# Minibinder swaps against endoribonuclease L-PSP

The binder covers a patch of helix and loop on endoribonuclease L-PSP from Halobacteria, where small nonpolar side chains lie among charged ones, many of them acidic. It is a 67-residue minibinder that faces this surface with its β-strands.

Target sequence: MKRIISTSDAPEAIGAYSQATAAGDLLFSAGQIALTPEGEMLADEPVAVQTRQCLENIKAILESEGLSTQHVLKTTIYLDDIADFEEANEAYGEYFADNPPARSAFEVGALPKGAAVEIEAIATTE

Starting binder: MRLVAFVMRREENRFVVYHYRRSDDGKYVELEAVEIEVPAKRRYLRVDADGLTIEEAIERAKEVLAQ

The two are predicted to dock like this:
């Protein structure tokens, strides 16, 4: 049975999507841009700061389900500019030093709200 | 010195203060990160700390978070 996941500790989903969904042993997060739970968009901040906010949003979603970053199986990192990869990667490593998930990272044509980075995650619920 | 602190909550009562220097052209260089313990509901805070030392910026951040 599909479950809808929502927490006030991550940015409110405004639109036709949920912060995350789960079924069976898998949880799928929405792509997270650097929007704070209070609604502040950090588009003008350094890429590392935006990356950390994306991952804090994902972490909050996981924690609302009793999970941690260690449950993450796969991340996908969407970059506005691939030149930012090394800065994003360094910040990302702060969250995934041990037993990191599988990862894709690549440049896209544009991201919402002027974001420099967007991250989504797939996690195990076990 | 054009010092900016990006303060991000990592766990209940624990924040990391990321100190950056901002050049006149708007570029940022990360200087250091310091963990602090503050009971606060807020999850993110930017502190523009022009003219402050790093230690003064940390105290400013603690004061704002405690409000």
């Amino acid at each position: 049975m599909k479950r809808i996941i929502s927490t006030s500790d991550a940015p409110e989903a405004i639109g036709a999507y949920s912060q995350a969904t789960a079924a069976g042993d898998l949880l799928f997060s929405a792509g997270q841009i650097a929007l704070t739970p209070e609604g502040e968009m950090l588009a003008d901040e350094p890429v590392a700061v935006q990356t950390r906010q994306c991952l804090e949003n994902i972490k909050a979603i996981l924690e609302s389900e009793g999970l941690s970053t260690q449950h993450v199986l796969k991340t996908t990192i969407y970059l506005d500019d691939i030149a930012d990869f090394e800065e994003a990667n360094e910040a990302y490593g702060e969250y995934f030093a041990d037993n990191p998930p599988a990862r894709s990272a690549f440049e896209v044509g544009a991201l919402p709200k002027g974001a420099a980075v967007e991250i989504e995650a797939i996690a195990t619920t076990e | 010195m054009r010092l900016v602190a990006f303060v991000m909550r990592r766990e209940e009562n624990r924040f990391v203060v990321y100190h950056y220097r901002r050049s006149d052209d708007g570029k940022y260089v990360e200087l250091e990160a310091v963990e602090i313990e503050v009971p606060a509901k807020r999850r993110y805070l930017r502190v523009d700390a022009d003219g402050l030392t790093i230690e003064e910026a940390i105290e400013r951040a603690k004061e704002v978070l405690a409000q």

All structures and binding effects here, however plausible, are computed rather than measured. Each mutant is built on the working design, the best so far, which carries forward unless replaced. Swaps always refer to binder residues.

## M8I

Judged against the working design, M8I has a far looser predicted hold on the target. M8, on the first strand, packs against target R52 and Q53, whereas the mutant has no reliable pose. Shorter, β-branched isoleucine may lack methionine's reach and flexibility.

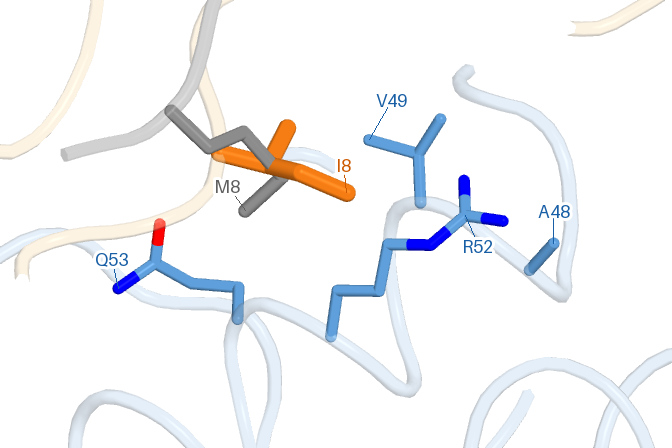
M8I is overlaid on the earlier pose near target V49, R52 and Q53, with the old side chain gray, the new one orange and target residues blue. Only one of the repeated predictions is pictured each time, with dashes for its possible hydrogen bonds; a bond that most other predictions lack is treated as absent in the text.

## E30D and K41H

This pair is a large predicted regression. E30, on the third strand, forms a salt bridge with target R52, while loop residue K41 only grazes target E38. Aspartate keeps the charge but may fall short of the arginine, though the binding mode is uncertain and either swap could be responsible.

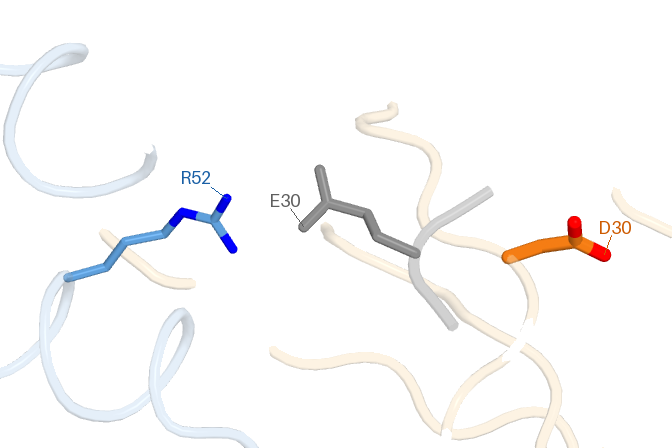
E30D is overlaid on the earlier pose beside target R52.

## R43F and Y44K

Together, R43F and Y44K make the modelled interaction much weaker. R43 pairs with target D9 and leans on P37. Y44 lies against target T36, E40 and L42 and hydrogen-bonds to E45. Removing a salt bridge and an aromatic face could explain why no clear placement emerges.

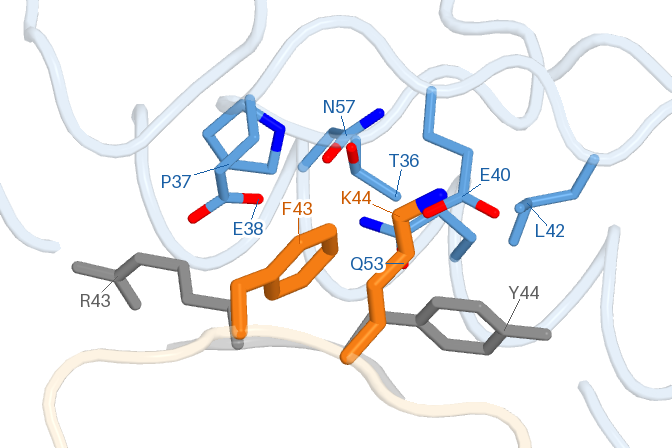
R43F and Y44K are overlaid on the earlier pose near target T36, P37, E40 and L42.

## R10E and R43P

With R10E and R43P, the predicted hold is far looser. R10 makes salt bridges to target E56 and E94 and a hydrogen bond to Y95, and glutamate would probably be repelled there. Proline also removes the pairing of R43 with target D9. The mutant does not dock convincingly.

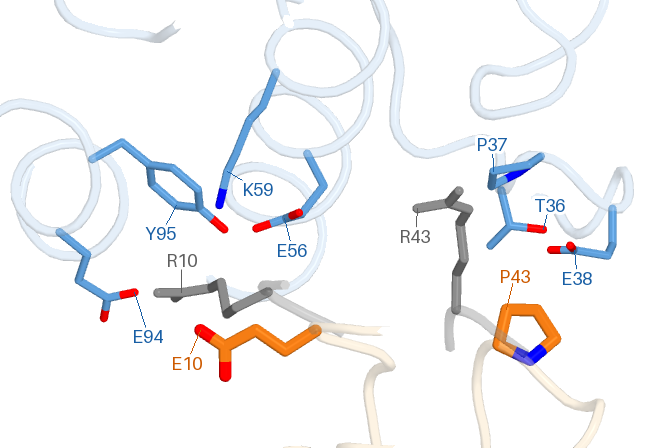
R10E and R43P are shown with target P37, E56, E94 and Y95.

## F6Y and R43K

This mutant is computed to be a large step backward. F6 rests on target E45, P46 and V49, and tyrosine keeps its ring, while lysine keeps the charge that R43 offers target D9. No dependable pose results, which the old contacts do not readily explain.

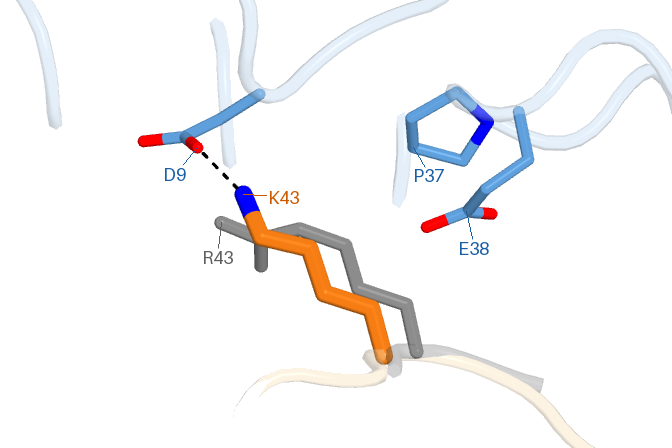
R43K is shown with target D9, P37 and E38.

## F6Y and R43S

F6Y with R43S makes the predicted interaction much stronger, and this becomes the working design. Y6 keeps the ring's packing and adds a hydrogen bond to target E45, while Y44 loses its own bond to that residue. S43 gives up target D9, stays against P37, and hydrogen-bonds to E38, including through backbone. M8 also gains contact with target V49.

The previous mutant differs only at position 43, so serine clearly outperforms lysine here, perhaps because a small hydroxyl side chain lets the loops sit close. The share due to F6Y is unknown.

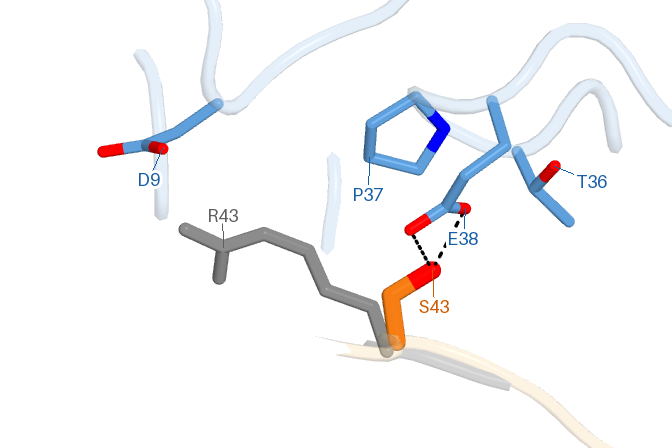
R43S is shown with target D9, T36, P37 and E38.

## M8L and Y20Q

The modelled hold with M8L and Y20Q is far looser than the working design's. M8 packs on target V49, R52 and Q53, and second-strand Y20 covers P46 and V49 while hydrogen-bonding to R52. The mutant's position is unresolved. Branched leucine may fit poorly, and glutamine offers little nonpolar surface.

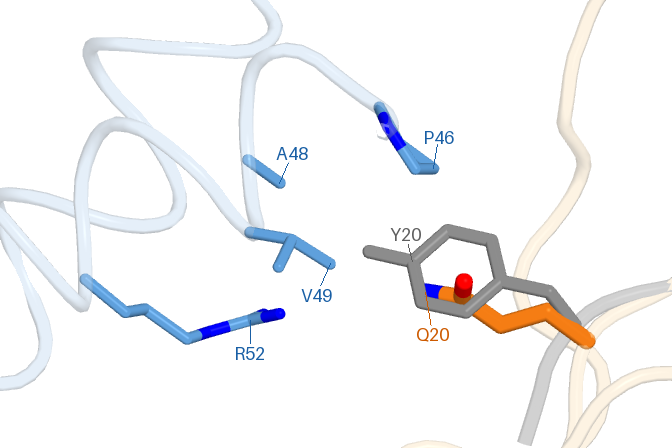
Y20Q is overlaid on the earlier pose near target P46, V49 and R52.

## M8F and Y44R

Here the prediction is a large regression. A rigid ring replaces methionine against target V49, R52 and Q53, and arginine replaces the ring lying on target T36, E40 and L42. Either could spoil the fit, and no trustworthy pose shows which.

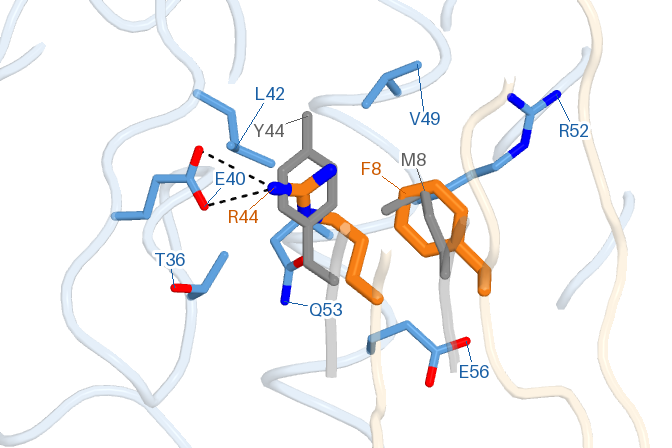
M8F and Y44R are shown with target T36, L42, V49 and R52.

## Y18Q and Y20I

These swaps make the computed interaction much weaker. Both tyrosines touch target R52, with Y18 also hydrogen-bonding to E94 and Y20 covering P46 and V49. The mutant finds no settled orientation, plausibly because neither replacement combines a flat ring with a hydroxyl.

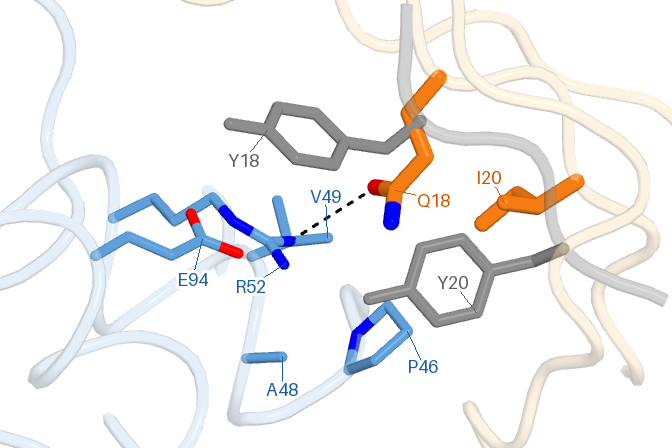
Y18Q and Y20I are shown with target P46, V49, R52 and E94.

## R10P and E30A

The R10P and E30A mutant is expected to hold far more loosely. It removes the salt bridges from R10 to target E56 and E94 and from E30 to target R52, and has no credible pose. Proline may also distort the strand where its backbone bonds to target K59.

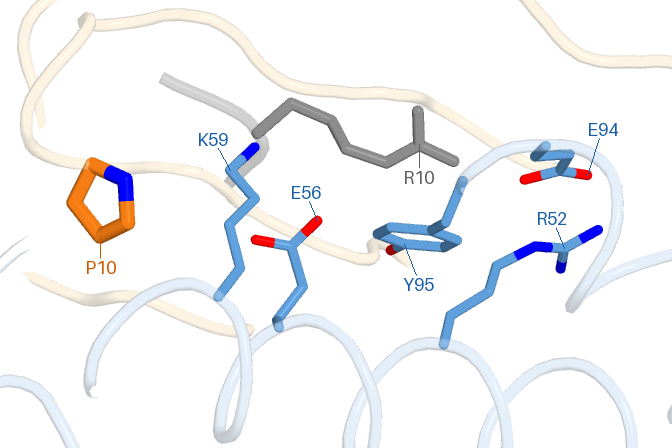
R10P is overlaid on the earlier pose near target E56, K59, E94 and Y95.

## E30R and Y44L

This combination is a large predicted setback. E30R puts a positive charge where glutamate pairs with target R52, and Y44L shrinks the surface laid on target T36, E40 and L42. Both may contribute, but the placement is too uncertain to tell.

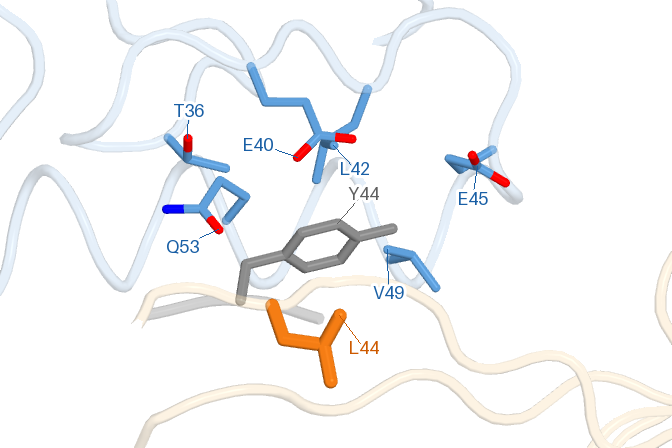
Y44L is overlaid on the earlier pose near target T36, E40 and L42.

## E12P and Y28M

E12P with Y28M makes the modelled interaction stronger, and both swaps join the working design. M28, on the third strand, packs against target P46 as tyrosine does. Loop position 12 has no lasting target contact with either residue. Proline might stiffen that loop, but the contacts neither explain the gain nor assign it to one swap.

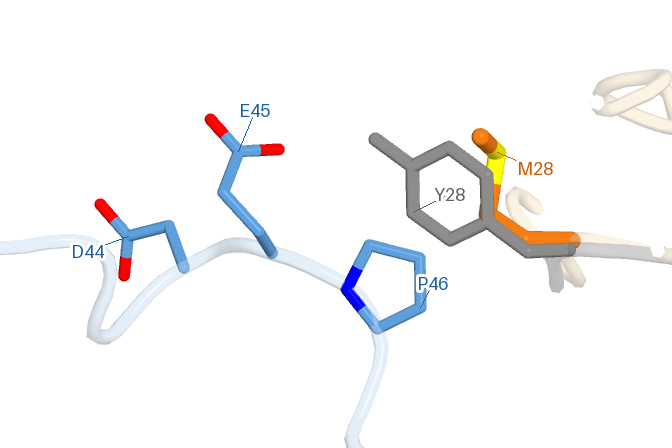
Y28M is shown with target D44, E45 and P46.

## Y44F and V64L

With Y44F and V64L, the predicted hold is about the same, so neither is kept. F44 preserves the packing on target T36, E40 and L42, and position 64, in the binder's helix, stays off the interface. The ring at 44 appears to matter more than its hydroxyl.

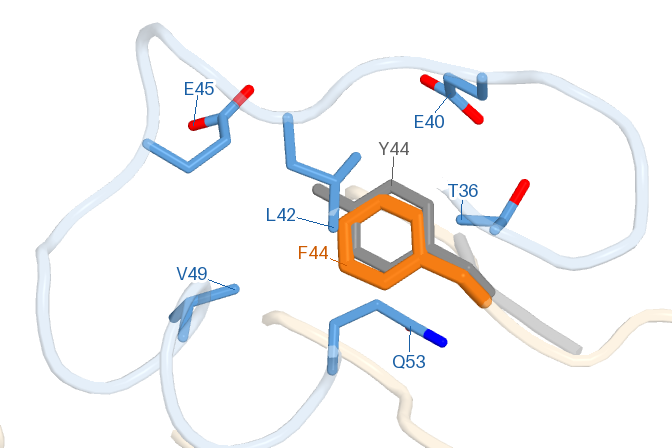
Y44F is shown with target T36, E40, L42 and E45.

## Y20E

Y20E is a large regression in the prediction. Tyrosine covers target P46 and V49, and with glutamate no reliable complex forms. A carboxylate probably suits this nonpolar spot badly, even with target R52 nearby.

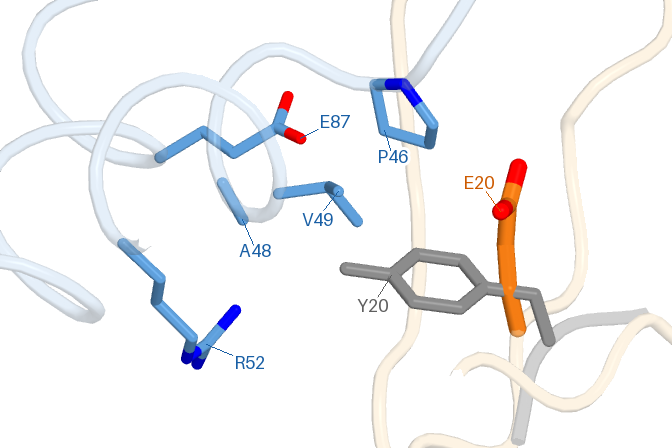
Y20E is shown with target P46, V49 and R52.

## Y6R

Y6R makes the predicted interaction much weaker. Y6 hydrogen-bonds to target E45 and packs on E45, P46 and V49. Arginine could in principle pair with the glutamate, yet the binding mode becomes unclear, suggesting that the ring's packing is worth more than a complementary charge.

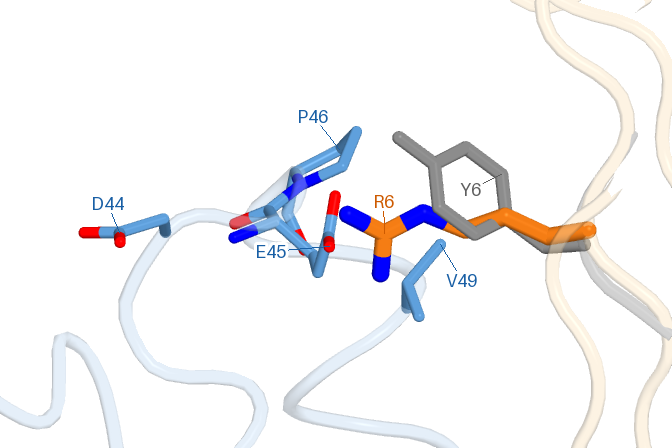
Y6R is overlaid on the earlier pose near target E45, P46 and V49.

## H19I

H19I gives a firmer modelled hold and is carried into the working design. Neither residue steadily touches the target, so contacts do not account for this. Isoleucine favors β-strands and may stabilize the one that presents Y18 and Y20.

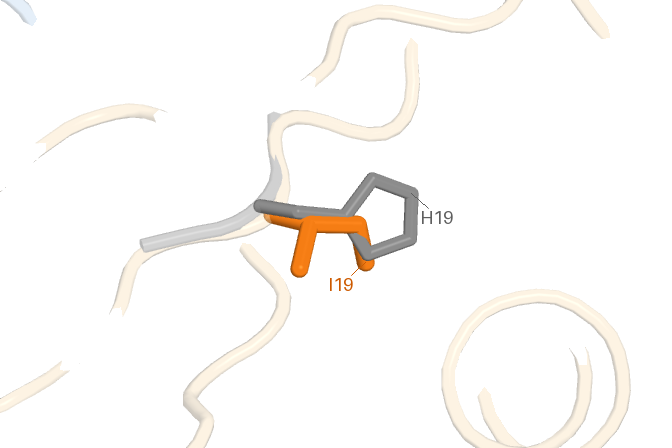
H19I is shown with no target residue close enough to draw.

## Y18R and E30R

This mutant is computed to fall far behind the working design. Y18 packs against target R52 and bonds to E94, while E30 pairs with R52. The new arginines probably crowd positive charge around R52, and no convincing pose remains.

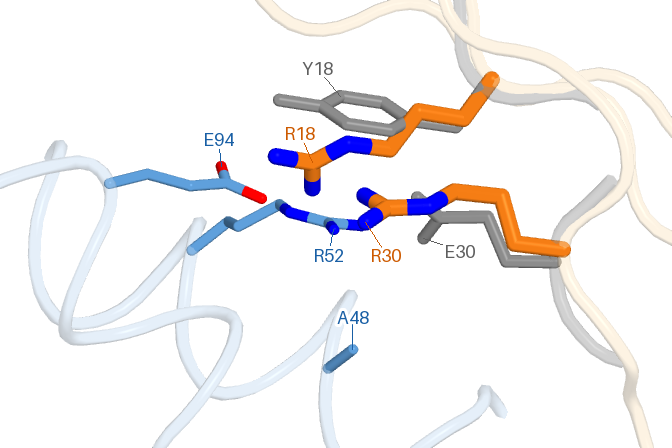
Y18R and E30R are overlaid on the earlier pose near target R52 and E94.

## R42N

R42N makes the expected interaction much weaker. Both arginine and asparagine only brush target E38 from their loop, although M8 loses its contact with target V49. These small changes hardly explain the drop. Arginine may help through longer-range attraction to the acidic target loop.

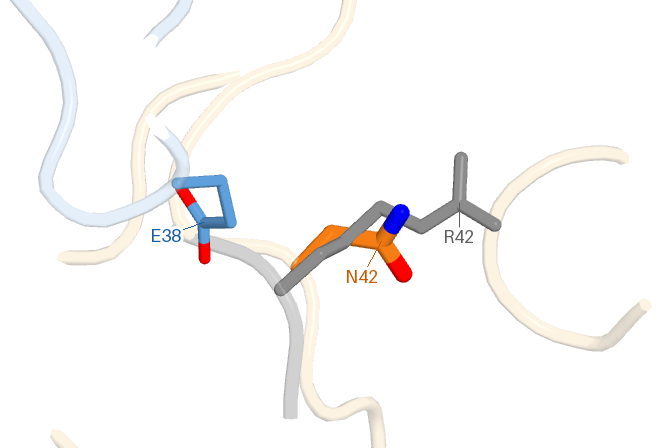
R42N is shown beside target E38.

## R10V and E30R

With R10V and E30R, the predicted hold is far looser. V10 keeps the packing on target E56 and the backbone bond to K59, but loses the salt bridges to E56 and E94 and the hydrogen bond to Y95. R30 pairs with target E94 but now has a like charge close to R52.

Elsewhere, Y44 regains its bond to target E45, while M8, Y18 and Y20 lose contact with target V49, E94 and P46, respectively. The new bonds apparently cannot offset these losses.

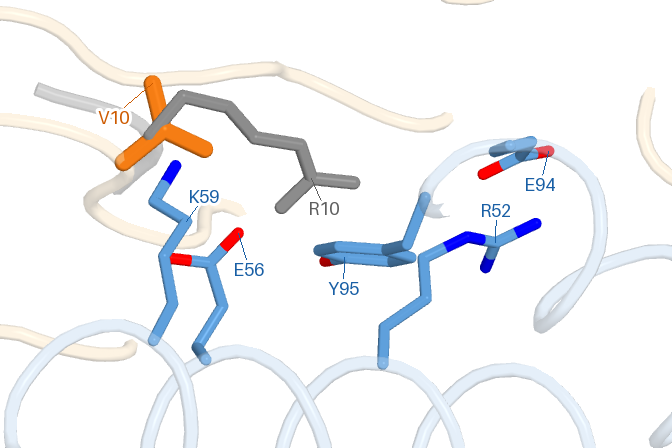
R10V is shown with target E56, K59, E94 and Y95.

## What the target wants from a binder

The best design carries F6Y, E12P, H19I, Y28M and R43S. It has a confidently modelled interface and is predicted to bind far better than the start.

Final binder: MRLVAYVMRREPNRFVVYIYRRSDDGKMVELEAVEIEVPAKRSYLRVDADGLTIEEAIERAKEVLAQ

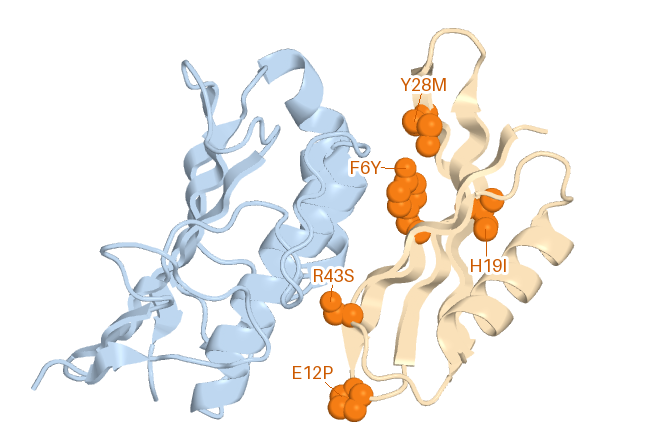
The whole final complex is shown with the target pale blue, the binder pale orange and the changed side chains as orange spheres.

The predictions favor aromatic rings at binder positions 6 and 20 over target P46 and V49, with flexible methionines at 8 and 28 alongside. Position 44 takes tyrosine or phenylalanine against target T36, E40 and L42, and position 43 suits serine beside target P37 and E38.

Around these, the best model matches charges: binder R10 to target E56 and E94, binder E30 to target R52, and binder R46, which is never varied, to target E45. Binder Y18 spans target R52 and E94. The predictions also favor R42 and I19, despite little or no direct contact.

They argue against isoleucine at 8 and against charged replacements for the rings at 6 and 20. Removing the charge pairs at 10 and 30, or adding positive charge near target R52, also looks costly, though that evidence comes only from combined swaps.